A methionine on the target, the YgjP-like metallopeptidase domain-containing protein from Lachnospiraceae, offered both its backbone and its side chain to a 63-residue minibinder. All structures and outcomes here were predicted by computer, and binding was never measured.

Target sequence: MLTFPADMTVSQKQAFEKRYRQAAASYFPMRVSYYHQFTGGTYSRITIRGQHTRWGSCSSRGTLSFNWRLMMAPPKVLDYVVVHELCHLKHMDHSRNFWNAVAEVMPDYKEQKKWLKEHGMELFVLAT

Starting binder: SRRARLLKYFGGDREKLERFLRLDARVERAWRKGETLAKISPDDLAFYYENLHAFNAKEAAAR

A model of the two together, with the target as the first chain:
């Protein structure tokens, strides 16, 4: 569980978010590069986001985005989101073909998806 | 050894080396056991991943 005080000021929360974004900016490109060799497709850039409605996205132009809060998740859960968005480079919907592509790269993806469903909201401890 | 190369990367700074190695072991355990990284401070995570990335890049260039 996170050790942040419940009474953090807005300024303190913003400082922690900045540091998580710095960590994410270093880490997500490494994991994308690793998994891209298996998923294929073409991406153009990686961005770090903090949206409350999604963990990641893939635009039709090949922009991959990732929520910085994933830095607090189990490492395999972060990797699942990376694989998920990379597979969208070839499969823009959530078809059988999309999930087959995910499973080929990450056979245990359902466990990671379940973790996000059951525990993902716990990662919003820094949200105001 | 990897430890020796990391010490050289950190310019002989043993405190940074030991900090990095503790984080490296902790992240590896979290990977293996499916544990969260929520108990690692954002300062430590940024320190760890920025130096891991830079060290790996330096190792690749040396080949």
């Amino acid at each position: 569980m996170l050790t942040f005080p419940a009474d953090m000021t807005v300024s303190q929360k913003q400082a922690f978010e900045k540091r998580y974004r710095q960590a994410a900016a270093s880490y997500f490109p490494m994991r994308v590069s690793y998994y891209h060799q298996f998923t294929g497709g073409t991406y153009s850039r990686i961005t770090i986001r903090g949206q409350h409605t999604r963990w990641g996205s893939c635009s039709s132009r090949g922009t991959l985005s990732f929520n910085w809060r994933l830095m607090m998740a189990p490492p395999k859960v972060l990797d699942y989101v990376v694989v998920h968005e990379l597979c969208h480079l070839k499969h823009m919907d959530h078809s059988r073909n999309f999930w087959n592509a995910v499973a080929e790269v990450m056979p245990d993806y359902k466990e990671q998806k379940k973790w996000l469903k059951e525990h993902g909201m716990e990662l919003f401890v820094l949200a105001t | 050894s990897r430890r020796a190369r990391l010490l050289k990367y950190f310019g002989g700074d043993r405190e940074k080396l030991e900090r990095f190695l503790r984080l490296d072991a902790r992240v590896e355990r979290a990977w293996r056991k499916g544990e969260t990284l929520a108990k690692i401070s954002p300062d430590d995570l940024a320190f760890y991943y920025e130096n891991l990335h830079a060290f790996n890049a330096k190792e690749a260039a040396a080949r």

That methionine, M72, made backbone hydrogen bonds with L37 and A38 in the binder's loop. Before the loop, the binder's second helix lay against target P75; after it, the third helix followed a target helix from F16 to M30. Each step mutated the baseline, the best binder so far.

The first step combined G34M, at a loop glycine grazing target P74, with L45Y, at a third-helix leucine resting on target Y20. The variant ranked far lower than the baseline. It had no reliable docked position; either larger side chain may have been hard to accommodate.

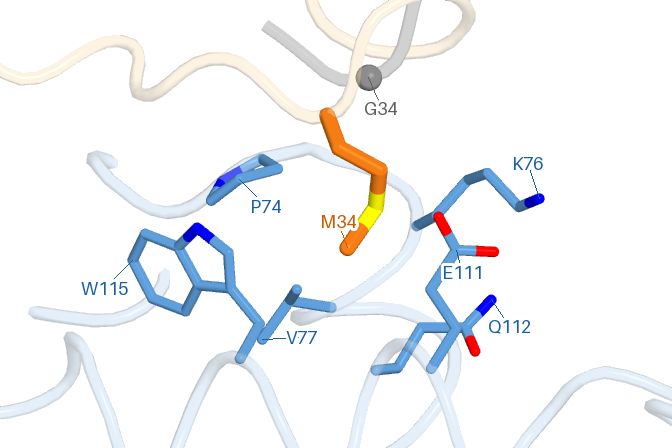
G34M near target P74 and W115, with the old side chain gray, the new orange and target residues blue. Here and below, any dashes link polar atoms that lie close in one sampled model; a bond that most other predictions lack is treated as absent in the text.

T36V changed the loop threonine lying against target P74 and W115. This design was predicted to bind far worse, and its placement became uncertain. Valine has nearly threonine's shape but a methyl in place of the hydroxyl, suggesting that the hydroxyl mattered.

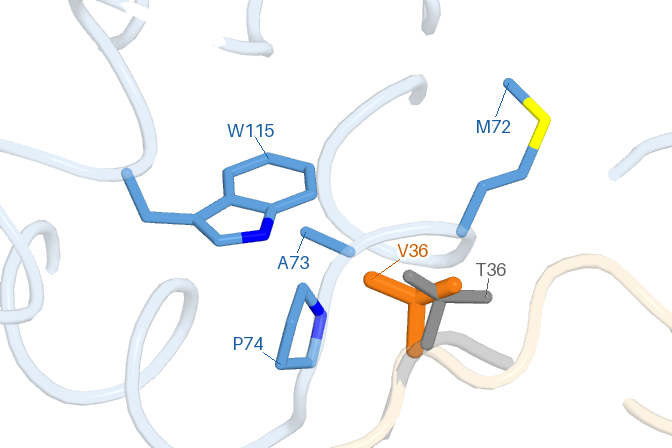
T36V, overlaid on the earlier pose, beside target P74 and W115.

L37I/P42M altered the loop leucine touching target M72 and P75, and the third-helix proline nestled against target F16, R19 and Y20. The pair scored far below the baseline, with no dependable complex. Branching near the loop backbone or losing proline's compact ring could have been responsible.

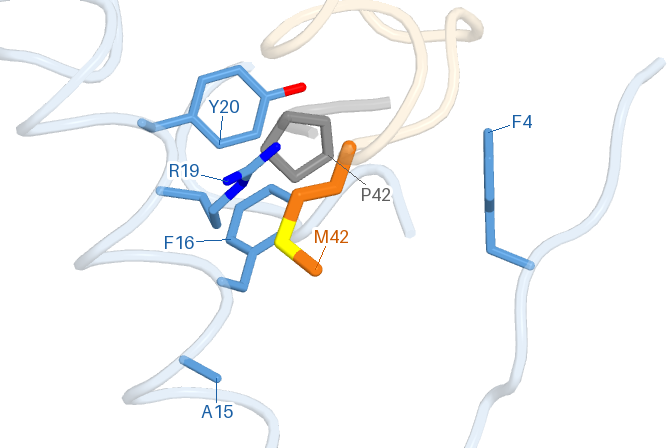
P42M among target F16, R19 and Y20.

In the third helix, E50D shortened a glutamate that just reached target Q22 and S26. The ranking hardly moved, and the mutation was not kept. Aspartate hydrogen-bonded to S26, but such a bond may gain little when it replaces bonds to water.

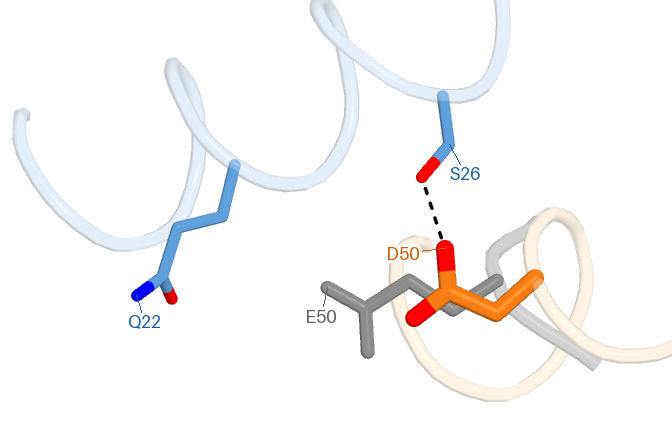
E50D beside target Q22 and S26.

A38D/L45R put charges at the loop alanine bonded to target M72 and the leucine on target Y20. A much weaker binder was expected, and no clear docking emerged. Burying either charge against these largely nonpolar residues could have been costly.

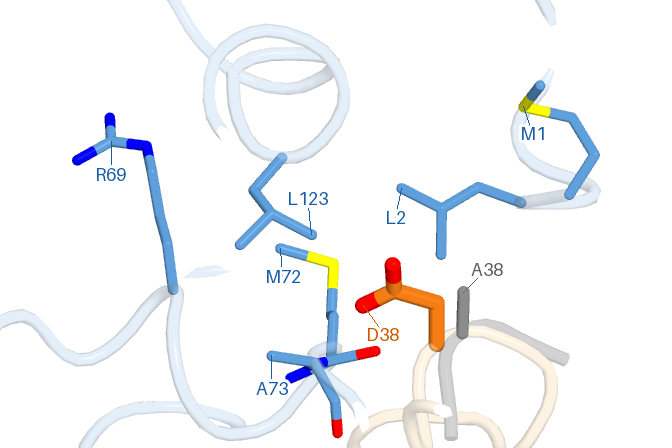
A38D, overlaid on the earlier pose, near target L2, R69 and M72.

T36R/K39Y replaced the threonine on target P74 and W115, along with a loop lysine brushing target M1. The design ranked far lower and could not be placed with confidence. Loss of the hydroxyl would fit, as with T36V, though K39Y may have contributed.

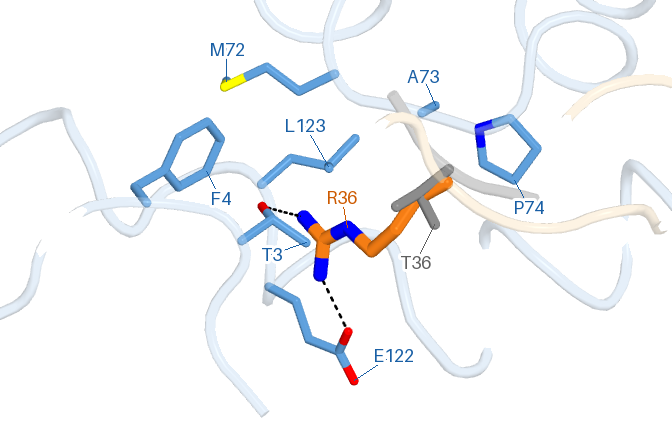
T36R near target M72, P74 and E122.

D43M/E50S removed two third-helix acids: D43 formed a salt bridge with target R19, while E50 skimmed target Q22 and S26. Predicted binding was far worse, with no trustworthy arrangement of the chains. The lost charge pair was a plausible cause, but was not tested alone.

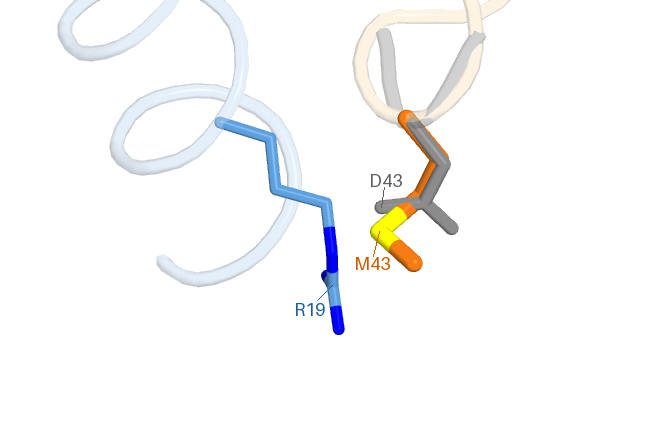
D43M, overlaid on the earlier pose, beside target R19.

E35V/L52S changed a loop glutamate at the fringe of target P74 and P75, and a third-helix leucine against target M30. It scored far below the baseline, and the docking was unresolved. Small, polar serine may have failed to cover the methionine, although the valine could also have hurt.

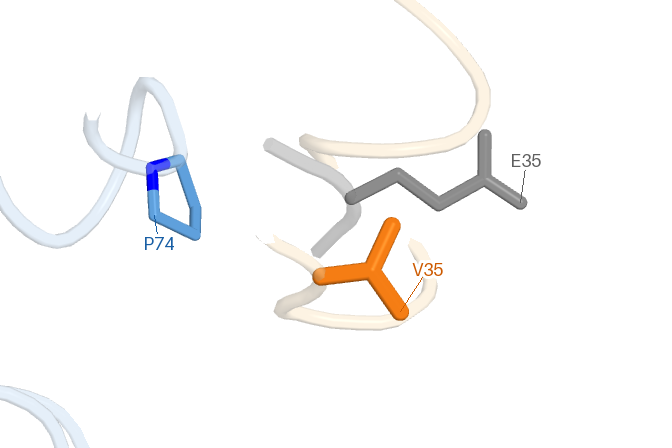
E35V next to target P74.

R29E/A57K altered the second and third helices at positions without lasting target contact. This variant ranked higher and became the baseline. Neither new residue engaged the target steadily, and binder L37 lost its packing against target M72, so the contacts did not explain the gain.

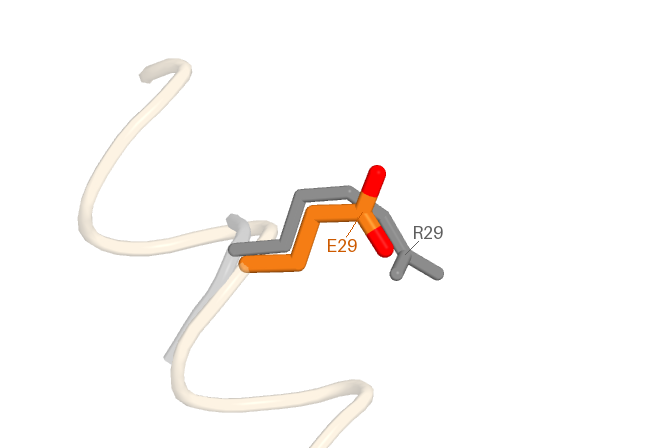
R29E, with no target residue near enough to show.

L37M exchanged the loop leucine, which still touched target P75 and bonded to the M72 backbone. The result was expected to be a stronger binder and was carried forward. Methionine kept those contacts and restored packing against M72, probably because its flexible, unbranched chain could reach both neighbours.

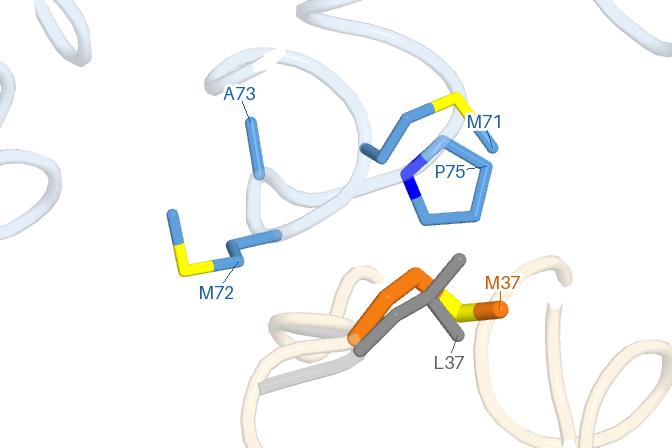
L37M beside target M72 and P75.

M37F placed an aromatic ring at that same position between target M72 and P75. It scored far below the baseline. Phenylalanine touched target Y27 and P75, and binder T36 met target A73, but the backbone bonds to M72 disappeared and binder A30 left P75. The rigid ring seemed to push the loop out of alignment.

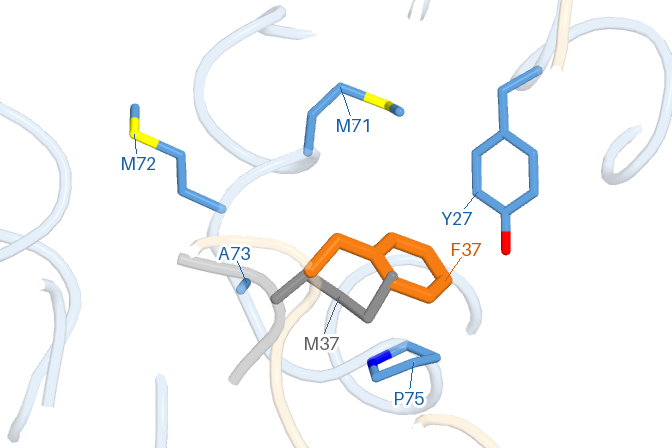
M37F among target Y27, M72 and P75.

In the second helix, W31S replaced a tryptophan that now spanned target R31, P75, K76 and D79. The variant was predicted to bind far worse. Serine only grazed target P74 and P75, and the binder shifted, bringing its V27 onto P75 and its loop against target W115 while A38 lost its bond to target M72. The large ring had probably held the binder in position.

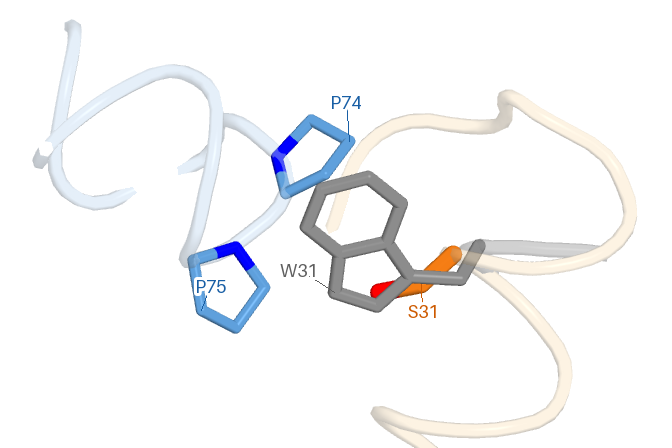
W31S near target P74 and P75, with the old binder overlaid on the new pose.

L45F/E50N changed the leucine on target Y20 and the glutamate lightly touching target Q22 and S26. The design ranked far lower, without a credible bound position. Every replacement of L45 had been larger and had accompanied a steep drop, suggesting limited room, though none was made alone.

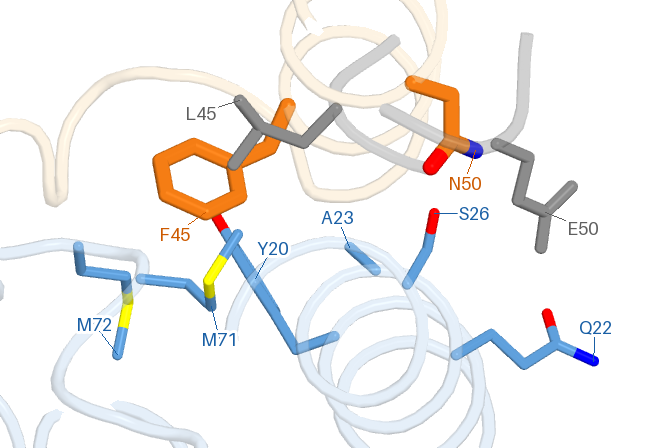
L45F/E50N along target Y20, Q22, A23 and S26.

H53N substituted an amide for the third-helix histidine lying on target M30. It scored about level with the baseline, which stayed in place. Asparagine also packed against M30, so that contact apparently did not require a ring.

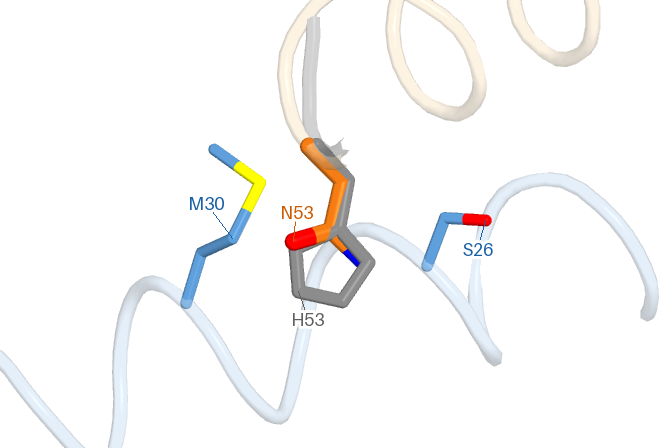
H53N beside target S26 and M30.

W31F/E35P changed the tryptophan across target R31, P75, K76 and D79, plus the loop glutamate bordering target P74 and P75. This was expected to be a much weaker binder, and its docking was uncertain. Phenylalanine lacks a polar group for those charged neighbours, and proline restricts the backbone; either might explain the drop.

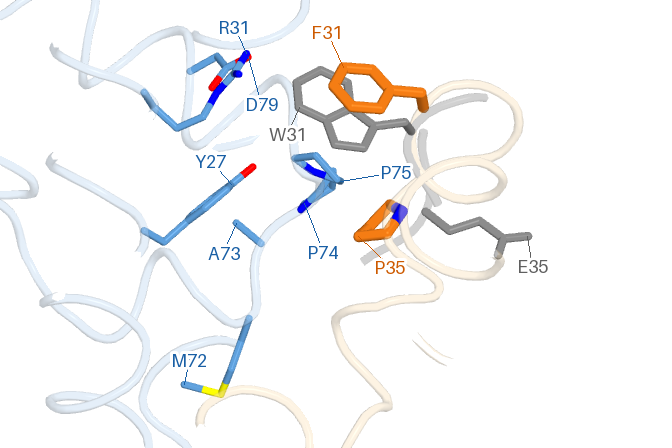
W31F/E35P, overlaid on the earlier pose, near target R31, P74, P75 and D79.

W31Y/H53R changed the same tryptophan together with the histidine on target M30. Predicted to bind better, the pair became the baseline. Tyrosine retained packing against target P75, K76 and D79 and hydrogen-bonded to target R31 and D79, while arginine stretched across target S26, P29 and M30. The polar bonds, the longer reach or both may have helped.

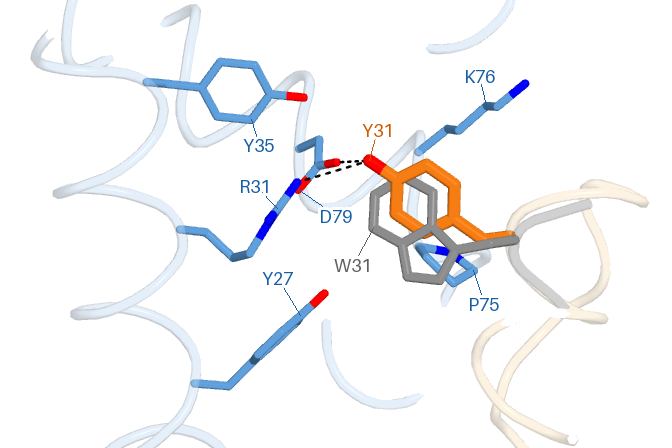
W31Y among target R31, P75, K76 and D79.

T36F enlarged the loop threonine, now resting on target P74 alone. The variant ranked far lower. Phenylalanine reached target M1, W115 and L123 instead, and binder A38 packed against target M72, but binder A30 lost target P75. The new contacts may have come at the expense of the second helix's seating.

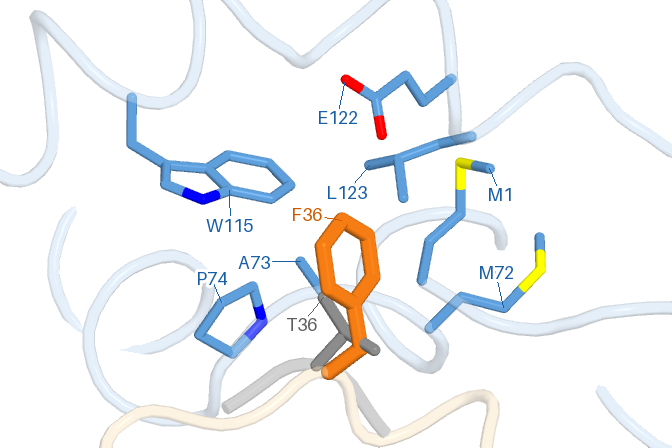
T36F near target M1, P74, W115 and L123.

T36L/A38S changed that threonine on target P74 and the alanine bonded to target M72. It scored below the baseline. Leucine touched target M1, A73, P74 and W115; serine kept the backbone bond and packed against target L2 and M72; binder M37 gained a backbone bond to target A73. Yet binder A30 again lost target P75, suggesting that extra loop contacts did not compensate for a changed fit.

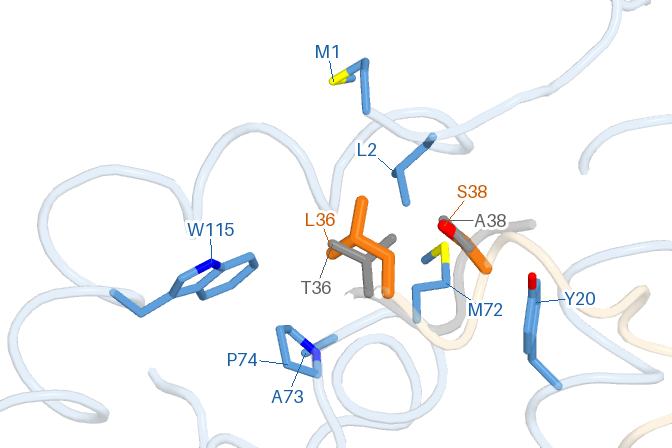
T36L/A38S near target L2, M72, P74 and W115.

The best design carried R29E/W31Y/L37M/H53R/A57K. It ranked far higher than the start and had a confidently predicted interface.

Final binder: SRRARLLKYFGGDREKLERFLRLDARVEEAYRKGETMAKISPDDLAFYYENLRAFNKKEAAAR

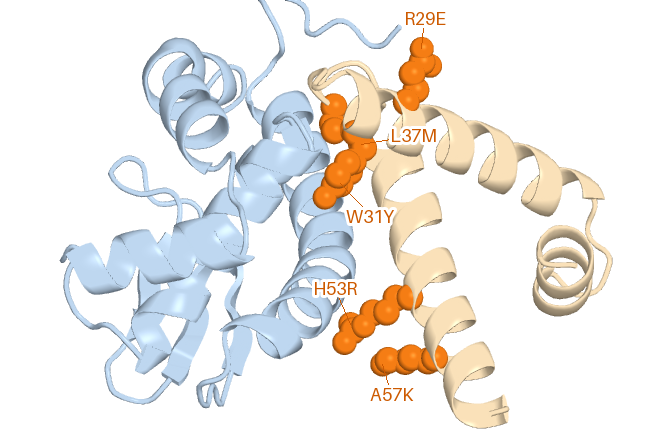
The final complex, with the target pale blue, the binder pale orange and side chains differing from the start as orange spheres.

Overall, the predictions favored a binder loop with backbone bonds from positions 37 and 38 to target M72, flexible methionine at 37, and threonine at 36 beside target P74. In the second helix, they favored A30 against target P75 and a large ring with a polar group at 31, facing target R31 and D79.

Along the third helix, the favored design kept P42 and L45 against target Y20, D43 paired with target R19, A46 on target A23, Y49 against target Y27 and M71, and L52 and R53 on target M30, although none of these was shown individually to be essential. The predictions argued against shrinking position 31 to serine, placing a ring at 37 or making 36 hydrophobic, and more tentatively against enlarging 45 or removing the charge at 43.